Replacements in a minibinder against a Myxococcia cytochrome c domain-containing protein

Target sequence: MLLLPTMSNLAKADPEPKRPPPEAYALHCSGCHRLDGRGIPGIAPDLREIGVLLDVDGGRDYLGRVPGVAQAPVGDADLAALLNWVLTEIAHAPPDPAYTAREIAKLRAHPLRDPLAARRALLDPKP

Starting binder sequence: SYSPEDQEELAIIKRNMRKYYRRQGMPVPEEITNDDVKRMAEQEGGEGFMIQMMALAMDDDDQ

Folding the sequences together gives this model.
Amino acid sequence: MLLLPTMSNLAKADPEPKRPPPEAYALHCSGCHRLDGRGIPGIAPDLREIGVLLDVDGGRDYLGRVPGVAQAPVGDADLAALLNWVLTEIAHAPPDPAYTAREIAKLRAHPLRDPLAARRALLDPKP
Amino acid sequence: SYSPEDQEELAIIKRNMRKYYRRQGMPVPEEITNDDVKRMAEQEGGEGFMIQMMALAMDDDDQ
């Protein structure tokens, strides 16, 4: 007997409550819809390798000021949680201390104008 | 050339770019090319672009 589920709960999808990013990310991804963070060769970087940014002065600030992060369409607390999760679970480089909503709010208020130049300066500084 | 995993990641990125356009109130392009993805990644800072695409996959509180 194959019965369709009742339609009473499909009038409007419940808004997802705020949750830690791993739980929310997993619940929203069905099948192959979630990003692994592996990036695309020649197009977008591999997030598994970004931990090096935490090892340099200014790298922590860069990650909160880079335009994609600063302008991401989530609140400060959710963004801090996402960054902590990405760095911990994908990059295997947990930030110490963890990002907080307050720190993220300060950083994202001042987006970098030239993120490529800022990144280069962080990873290849002159002596 | 792109592996099946790279092609899947790229397809998800393009889907999330469409969501980005909708949230900005912009017309959603009929086609998003790989060059479009690369251009946006460069503009957003590559790490930032990837994190932004992951943020768009999270719950959308815009009701």
């Amino acid at each position: 007997m194959l019965l369709l589920p009742t339609m009473s709960n499909l009038a409007k999808a419940d808004p997802e409550p705020k949750r830690p990013p791993p739980e929310a990310y997993a619940l929203h991804c069905s099948g192959c819809h979630r990003l692994d963070g592996r990036g695309i060769p020649g197009i977008a970087p591999d997030l598994r390798e970004i931990g090096v940014l935490l090892d340099v002065d200014g790298g922590r600030d860069y990650l909160g000021r880079v335009p994609g992060v600063a302008q991401a369409p989530v609140g400060d607390a959710d963004l801090a949680a996402l960054l902590n999760w990405v760095l911990t679970e994908i990059a295997h480089a947990p930030p110490d201390p963890a990002y907080t909503a307050r720190e993220i709010a300060k950083l994202r208020a001042h987006p970098l104008r030239d993120p490529l130049a800022a990144r280069r300066a962080l990873l290849d500084p002159k002596p | 050339s792109y592996s099946p995993e790279d092609q899947e990641e790229l397809a998800i990125i393009k889907r999330n770019m469409r969501k980005y356009y909708r949230r900005q109130g912009m017309p959603v392009p009929e086609e998003i090319t790989n060059d479009d993805v690369k251009r946006m990644a460069e503009q957003e800072g590559g790490e930032g672009f990837m994190i932004q695409m992951m943020a768009l996959a999270m719950d959308d509180d815009d009701q």

Every structure here, and every gain, loss or tie, is a computational estimate rather than a measurement.

1. Problem: Would the binder mutant M53V/L56Q be a stronger or weaker candidate than the start? Solution: Weaker, by prediction. In helix 3, residue 53 only grazes target L35 either way, while Q56 nearly loses the contact leucine makes with target P73. A polar amide may suit that nonpolar ring poorly, though neither replacement is tested alone.

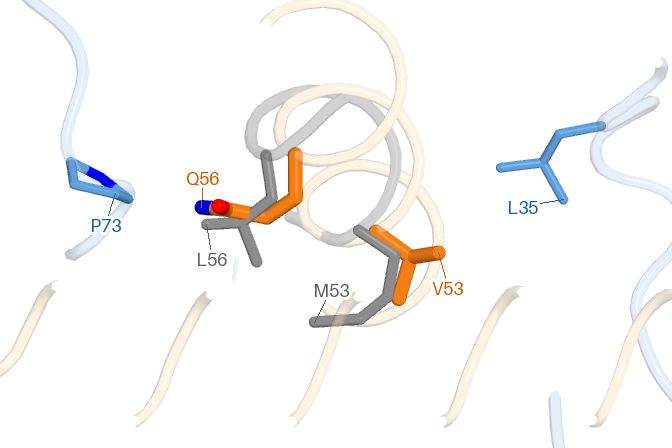
L56Q and M53V near target L35 and P73, with old side chains gray, new ones orange and target residues blue. These views use one predicted model apiece and draw its polar contacts as dashes; the description keeps to bonds found in a majority of the models.

2. Problem: What would you expect E47Y/L56K to do to binding? Solution: Probably weaken it greatly. The mutant cannot be placed reliably on the target. Originally, E47 in helix 3 hydrogen-bonds to target Y62 and forms a salt bridge with target R119. Tyrosine removes that charge, while lysine brings one beside target P73; either could be responsible.

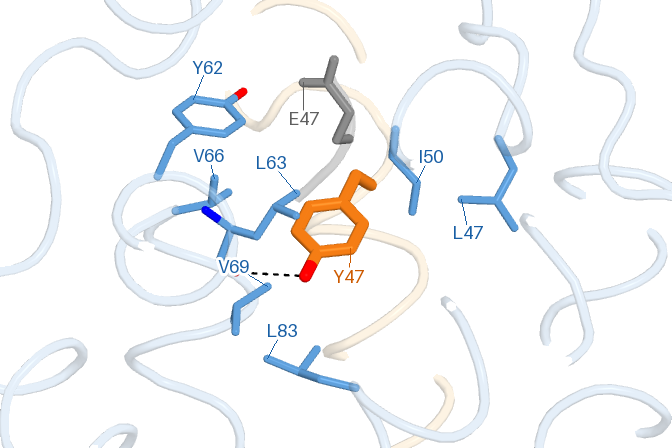
E47Y with target residues including L47, I50 and Y62.

3. Problem: Briefly, R15D/A41E/E47P and binding? Solution: A predicted impairment. Residue 15 in helix 1 has no lasting contact either way, and E41 in helix 2 reaches target P45. P47 keeps target I50 but loses target Y62 and R119, a plausible cost, especially as proline can also distort a helix.

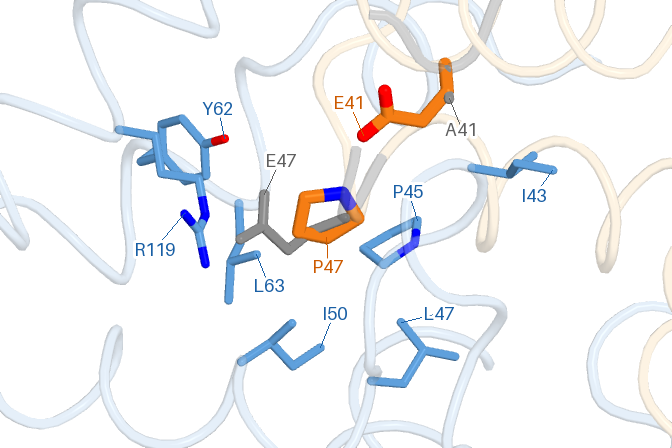
E47P and A41E with target P45, I50, Y62 and R119.

4. Problem: Is E9Y/M58D a stronger or weaker candidate? Solution: Weaker, the prediction suggests. In helix 1, Y9 bonds to the side chain of target D36, relieving a like-charge pairing, but loses glutamate's bond to the target R38 backbone. In helix 3, D58 gives up methionine's nonpolar contact with target L82. Their effects cannot be separated.

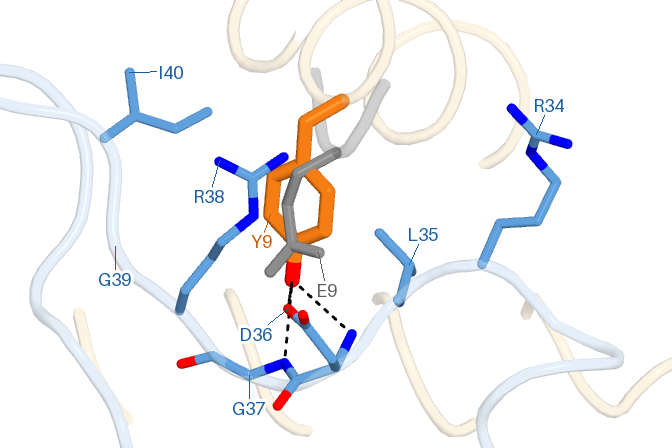
E9Y beside the target loop from R34 to I40.

5. Problem: What should E44Q do to binding, if anything? Solution: Probably nothing; it is predicted to tie, and the starting design stays. This helix 2 residue keeps its backbone-to-backbone hydrogen bond with target G68, which needs no side-chain charge.

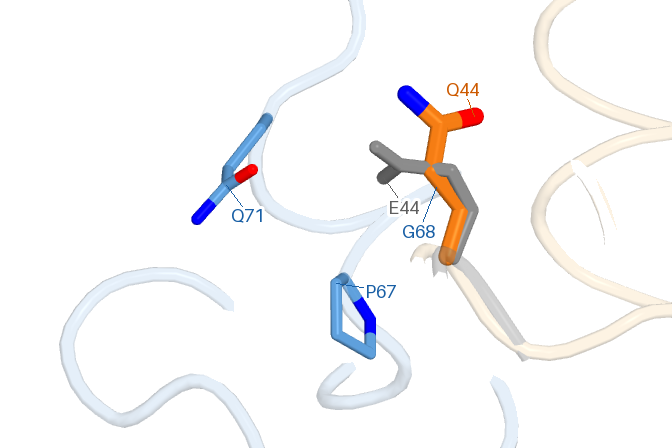
E44Q with target P67, G68 and Q71.

6. Problem: In short, E8R and binding? Solution: A predicted improvement. Glutamate at this helix 1 position has no lasting contact, whereas arginine forms a salt bridge with target D36 and hydrogen-bonds to the target R34 backbone. A long, positive side chain apparently complements the loop's acid. This mutant becomes the best design so far, on which the next replacements are made.

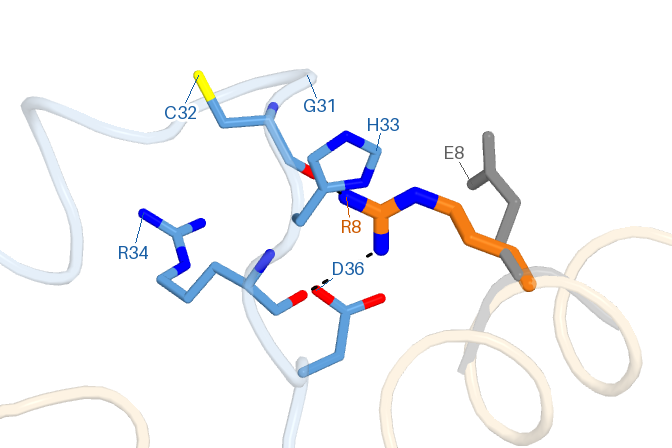
E8R with target H33, R34 and D36.

7. Problem: Would Y2V/A57V/M58V make a stronger or weaker candidate? Solution: Much weaker, as modelled. Near the binder's N terminus, V2 loses tyrosine's contacts with target I40, P41 and I43. In helix 3, V57 gains target H33, but V58 loses target L82. Valine may be too short at positions 2 and 58.

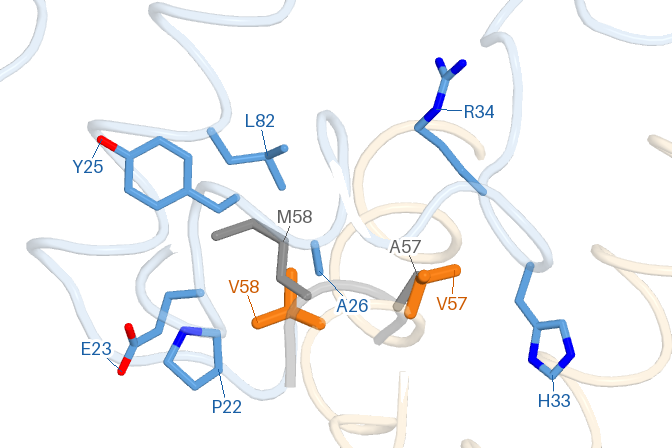
M58V and A57V with target Y25, H33 and L82.

8. Problem: How would you expect R15S/R23A to affect binding? Solution: Probably weaken it. In the best design so far, R15 hydrogen-bonds to target H33 and R23 brushes target P73. The shorter helix 1 replacements reach neither, and binder R8 also loses its salt bridge. Any of these losses could contribute.

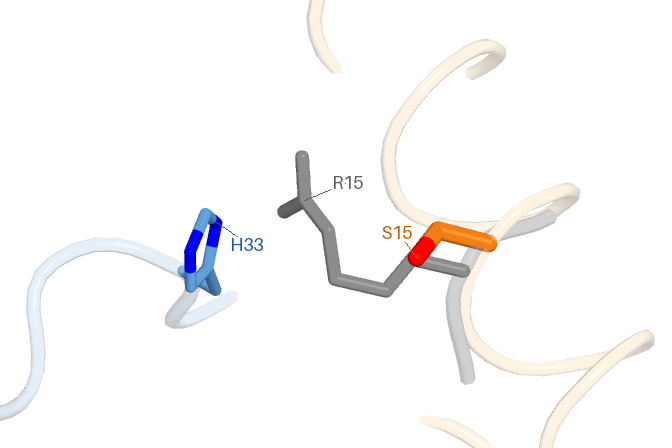
R15S beside target H33.

9. Problem: Briefly, R8A/I51P/M58P and binding? Solution: Severe impairment is predicted, with no dependable placement on the target. Alanine cannot make arginine's salt bridge to target D36. The prolines replace side chains that meet target V69 and L82, and may also disrupt helix 3.

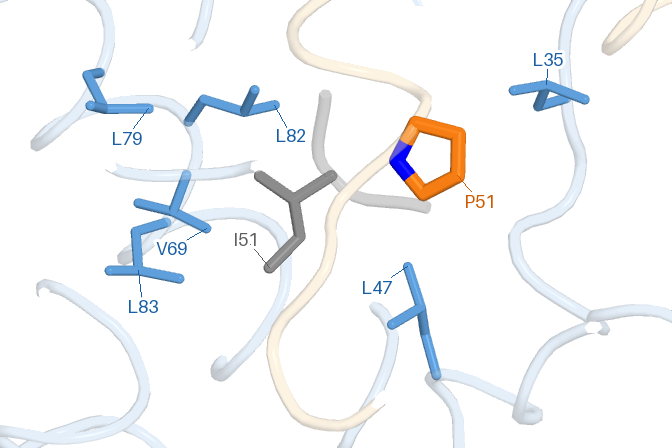
I51P, laid onto the earlier design's pose, with target L47, V69 and L82.

10. Problem: Is N34I/E44Q a stronger or weaker candidate? Solution: Stronger, by prediction. In helix 2, residue 34 only skims target I43 before and after, and Q44 keeps the bonds to target G68. The earlier tie for E44Q hints at N34I, but the contacts offer no clear explanation. Both replacements are carried forward.

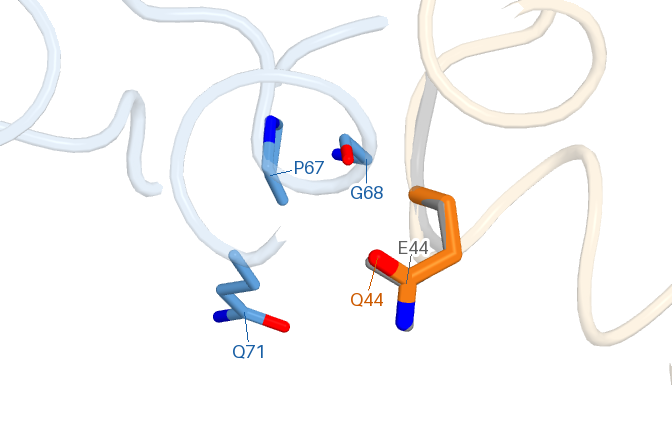
E44Q with target P67, G68 and Q71.

11. Problem: What would you expect of E5W/I51F? Solution: Probably weaker binding. In helix 1, W5 lies against target R38, as glutamate does. In helix 3, F51 retains target V69 and L82 and trades target L47 for I50, L83 and V86. However, binder D6 loses its salt bridge to target R38, and binder R8 its bond to target R34. The added bulk may shift the fit.

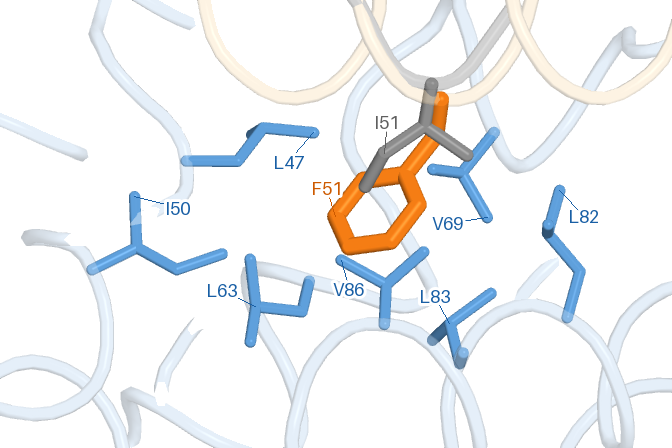
I51F among target residues including V69, L82, L83 and V86.

12. Problem: In short, G48S and binding? Solution: A large predicted impairment. Glycine in helix 3 sits close to target V66, G68 and V69. Serine presses against that V66, while distant binder residues 2, 5 and 6 lose contacts. There seems to be too little room even for a small side chain.

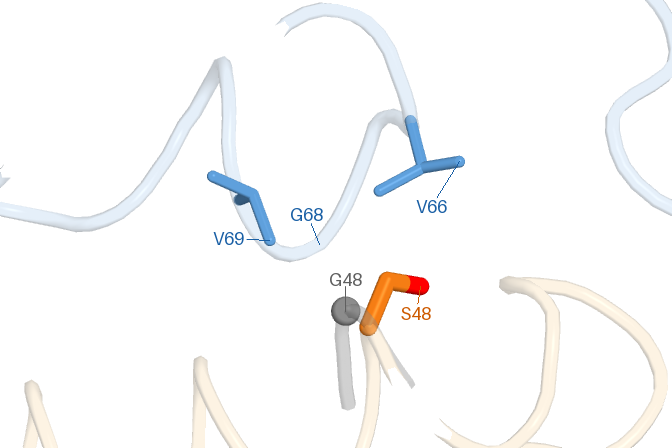
G48S with target V66, G68 and V69.

13. Problem: Would E9Y/M58G be a stronger or weaker candidate? Solution: Far weaker, according to the prediction. Y9 loses glutamate's bond to the target D36 backbone, and neighbouring binder R8 loses both its polar links. G58 abandons target Y25 and L82 and may loosen helix 3. Again, both positions change together, so the cause is uncertain.

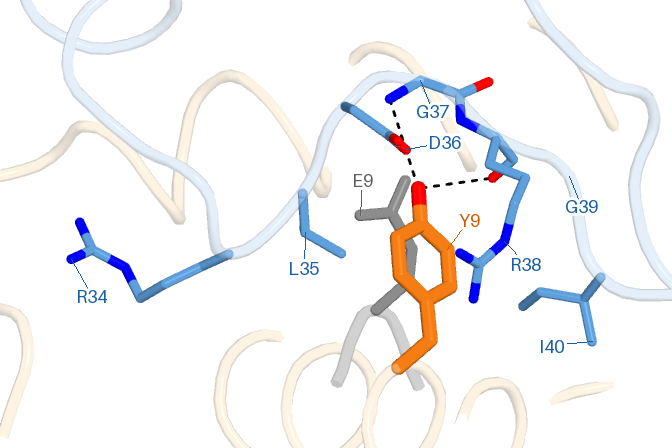
E9Y with target residues including L35, D36, G37 and R38.

14. Problem: What should Q52L/L56M/D60L do to binding? Solution: Probably strengthen it. In helix 3, L52 keeps target G68 and adds A72, while M56 retains target P73. In the following loop, D60 has no lasting partner, but L60 nestles against target Y25, V74 and L82. Covering this nonpolar patch is a plausible reason, though no replacement is isolated. All three are carried forward.

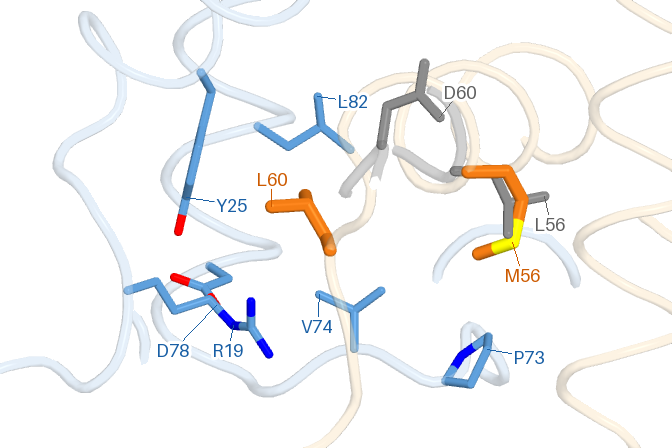
D60L and L56M, with the old binder laid onto the new pose, near target Y25, P73, V74 and L82.

15. Problem: Briefly, R8A/A55F and binding? Solution: A steep predicted decline. A8 loses the links to target R34 and D36. In helix 3, F55 reaches target P73, V74 and L82, but binder L60 loses those last two partners. The ring may displace the leucine, compounding the missing salt bridge.

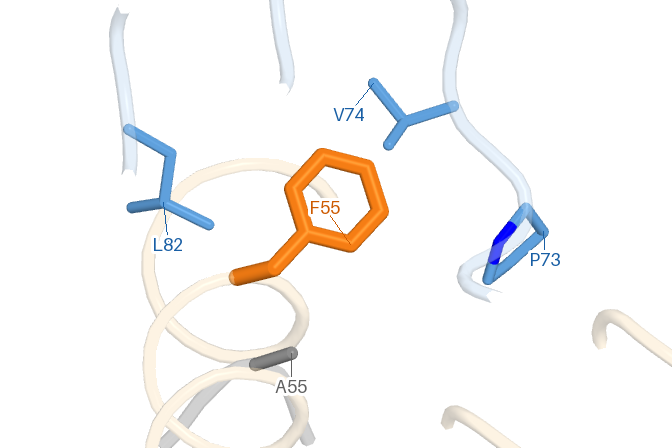
A55F with target P73, V74 and L82.

16. Problem: Is E47L a stronger or weaker candidate? Solution: Much weaker, as computed. Leucine still meets target I50 and L63 but cannot hydrogen-bond to target Y62 or pair with target R119. Binder R8 also loses its polar links. This lone replacement suggests that glutamate's carboxylate matters despite its largely nonpolar surroundings.

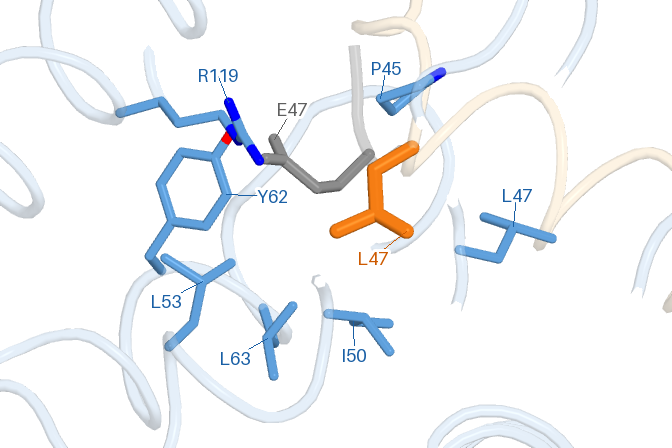
E47L with target I50, Y62, L63 and R119.

17. Problem: What would you expect I12F/D62Q to do, if anything? Solution: Probably nothing; predicted binding is about equal, and the mutant is not kept. In helix 1, F12 exchanges target R34 and L35 for D36. In the binder's tail, Q62 keeps the backbone bond to target P73 and adds contact with target V74. Gains and losses may cancel.

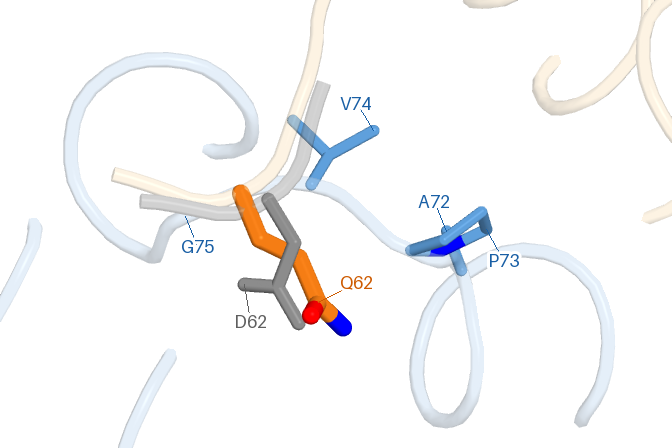
D62Q with target A72, P73, V74 and G75.

The best design overall is mutant 14, which carries E8R/N34I/E44Q/Q52L/L56M/D60L. It is predicted to bind far better than the start, with a confidently modelled interface.

Final binder sequence: SYSPEDQRELAIIKRNMRKYYRRQGMPVPEEITIDDVKRMAEQQGGEGFMILMMAMAMDLDDQ

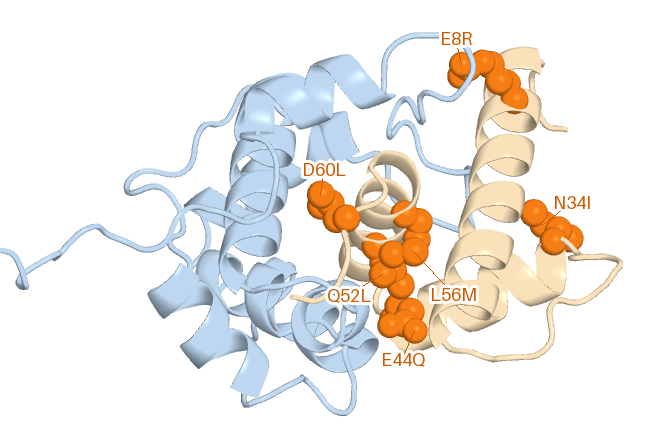
The final complex, with the target pale blue, the binder pale orange and side chains that differ from the start as orange spheres.

For this target, the predictions most clearly favor glutamate at binder position 47 for target Y62 and R119, arginine at 8 for target D36, and glycine at 48, where space appears tight. With less certainty, because these positions change only in combination, they favor binder E9 along the target's D36 to G39 backbone, binder R15 at target H33, and binder Y2 at target I40 and P41.

They also favor nonpolar, nonaromatic side chains at binder positions 51, 52, 56, 58 and 60, covering target Y25, V69, A72, P73, V74 and L82. Binder position 44 accepts glutamate or glutamine, its backbone bonding to target G68. The changes to avoid, judging from the modelled mutants, are removing the charge at binder position 8 or 47, adding a side chain at 48 and, more tentatively, putting prolines in helix 3, aromatic rings at 51 or 55, polar residues at 56 or shorter side chains at 58.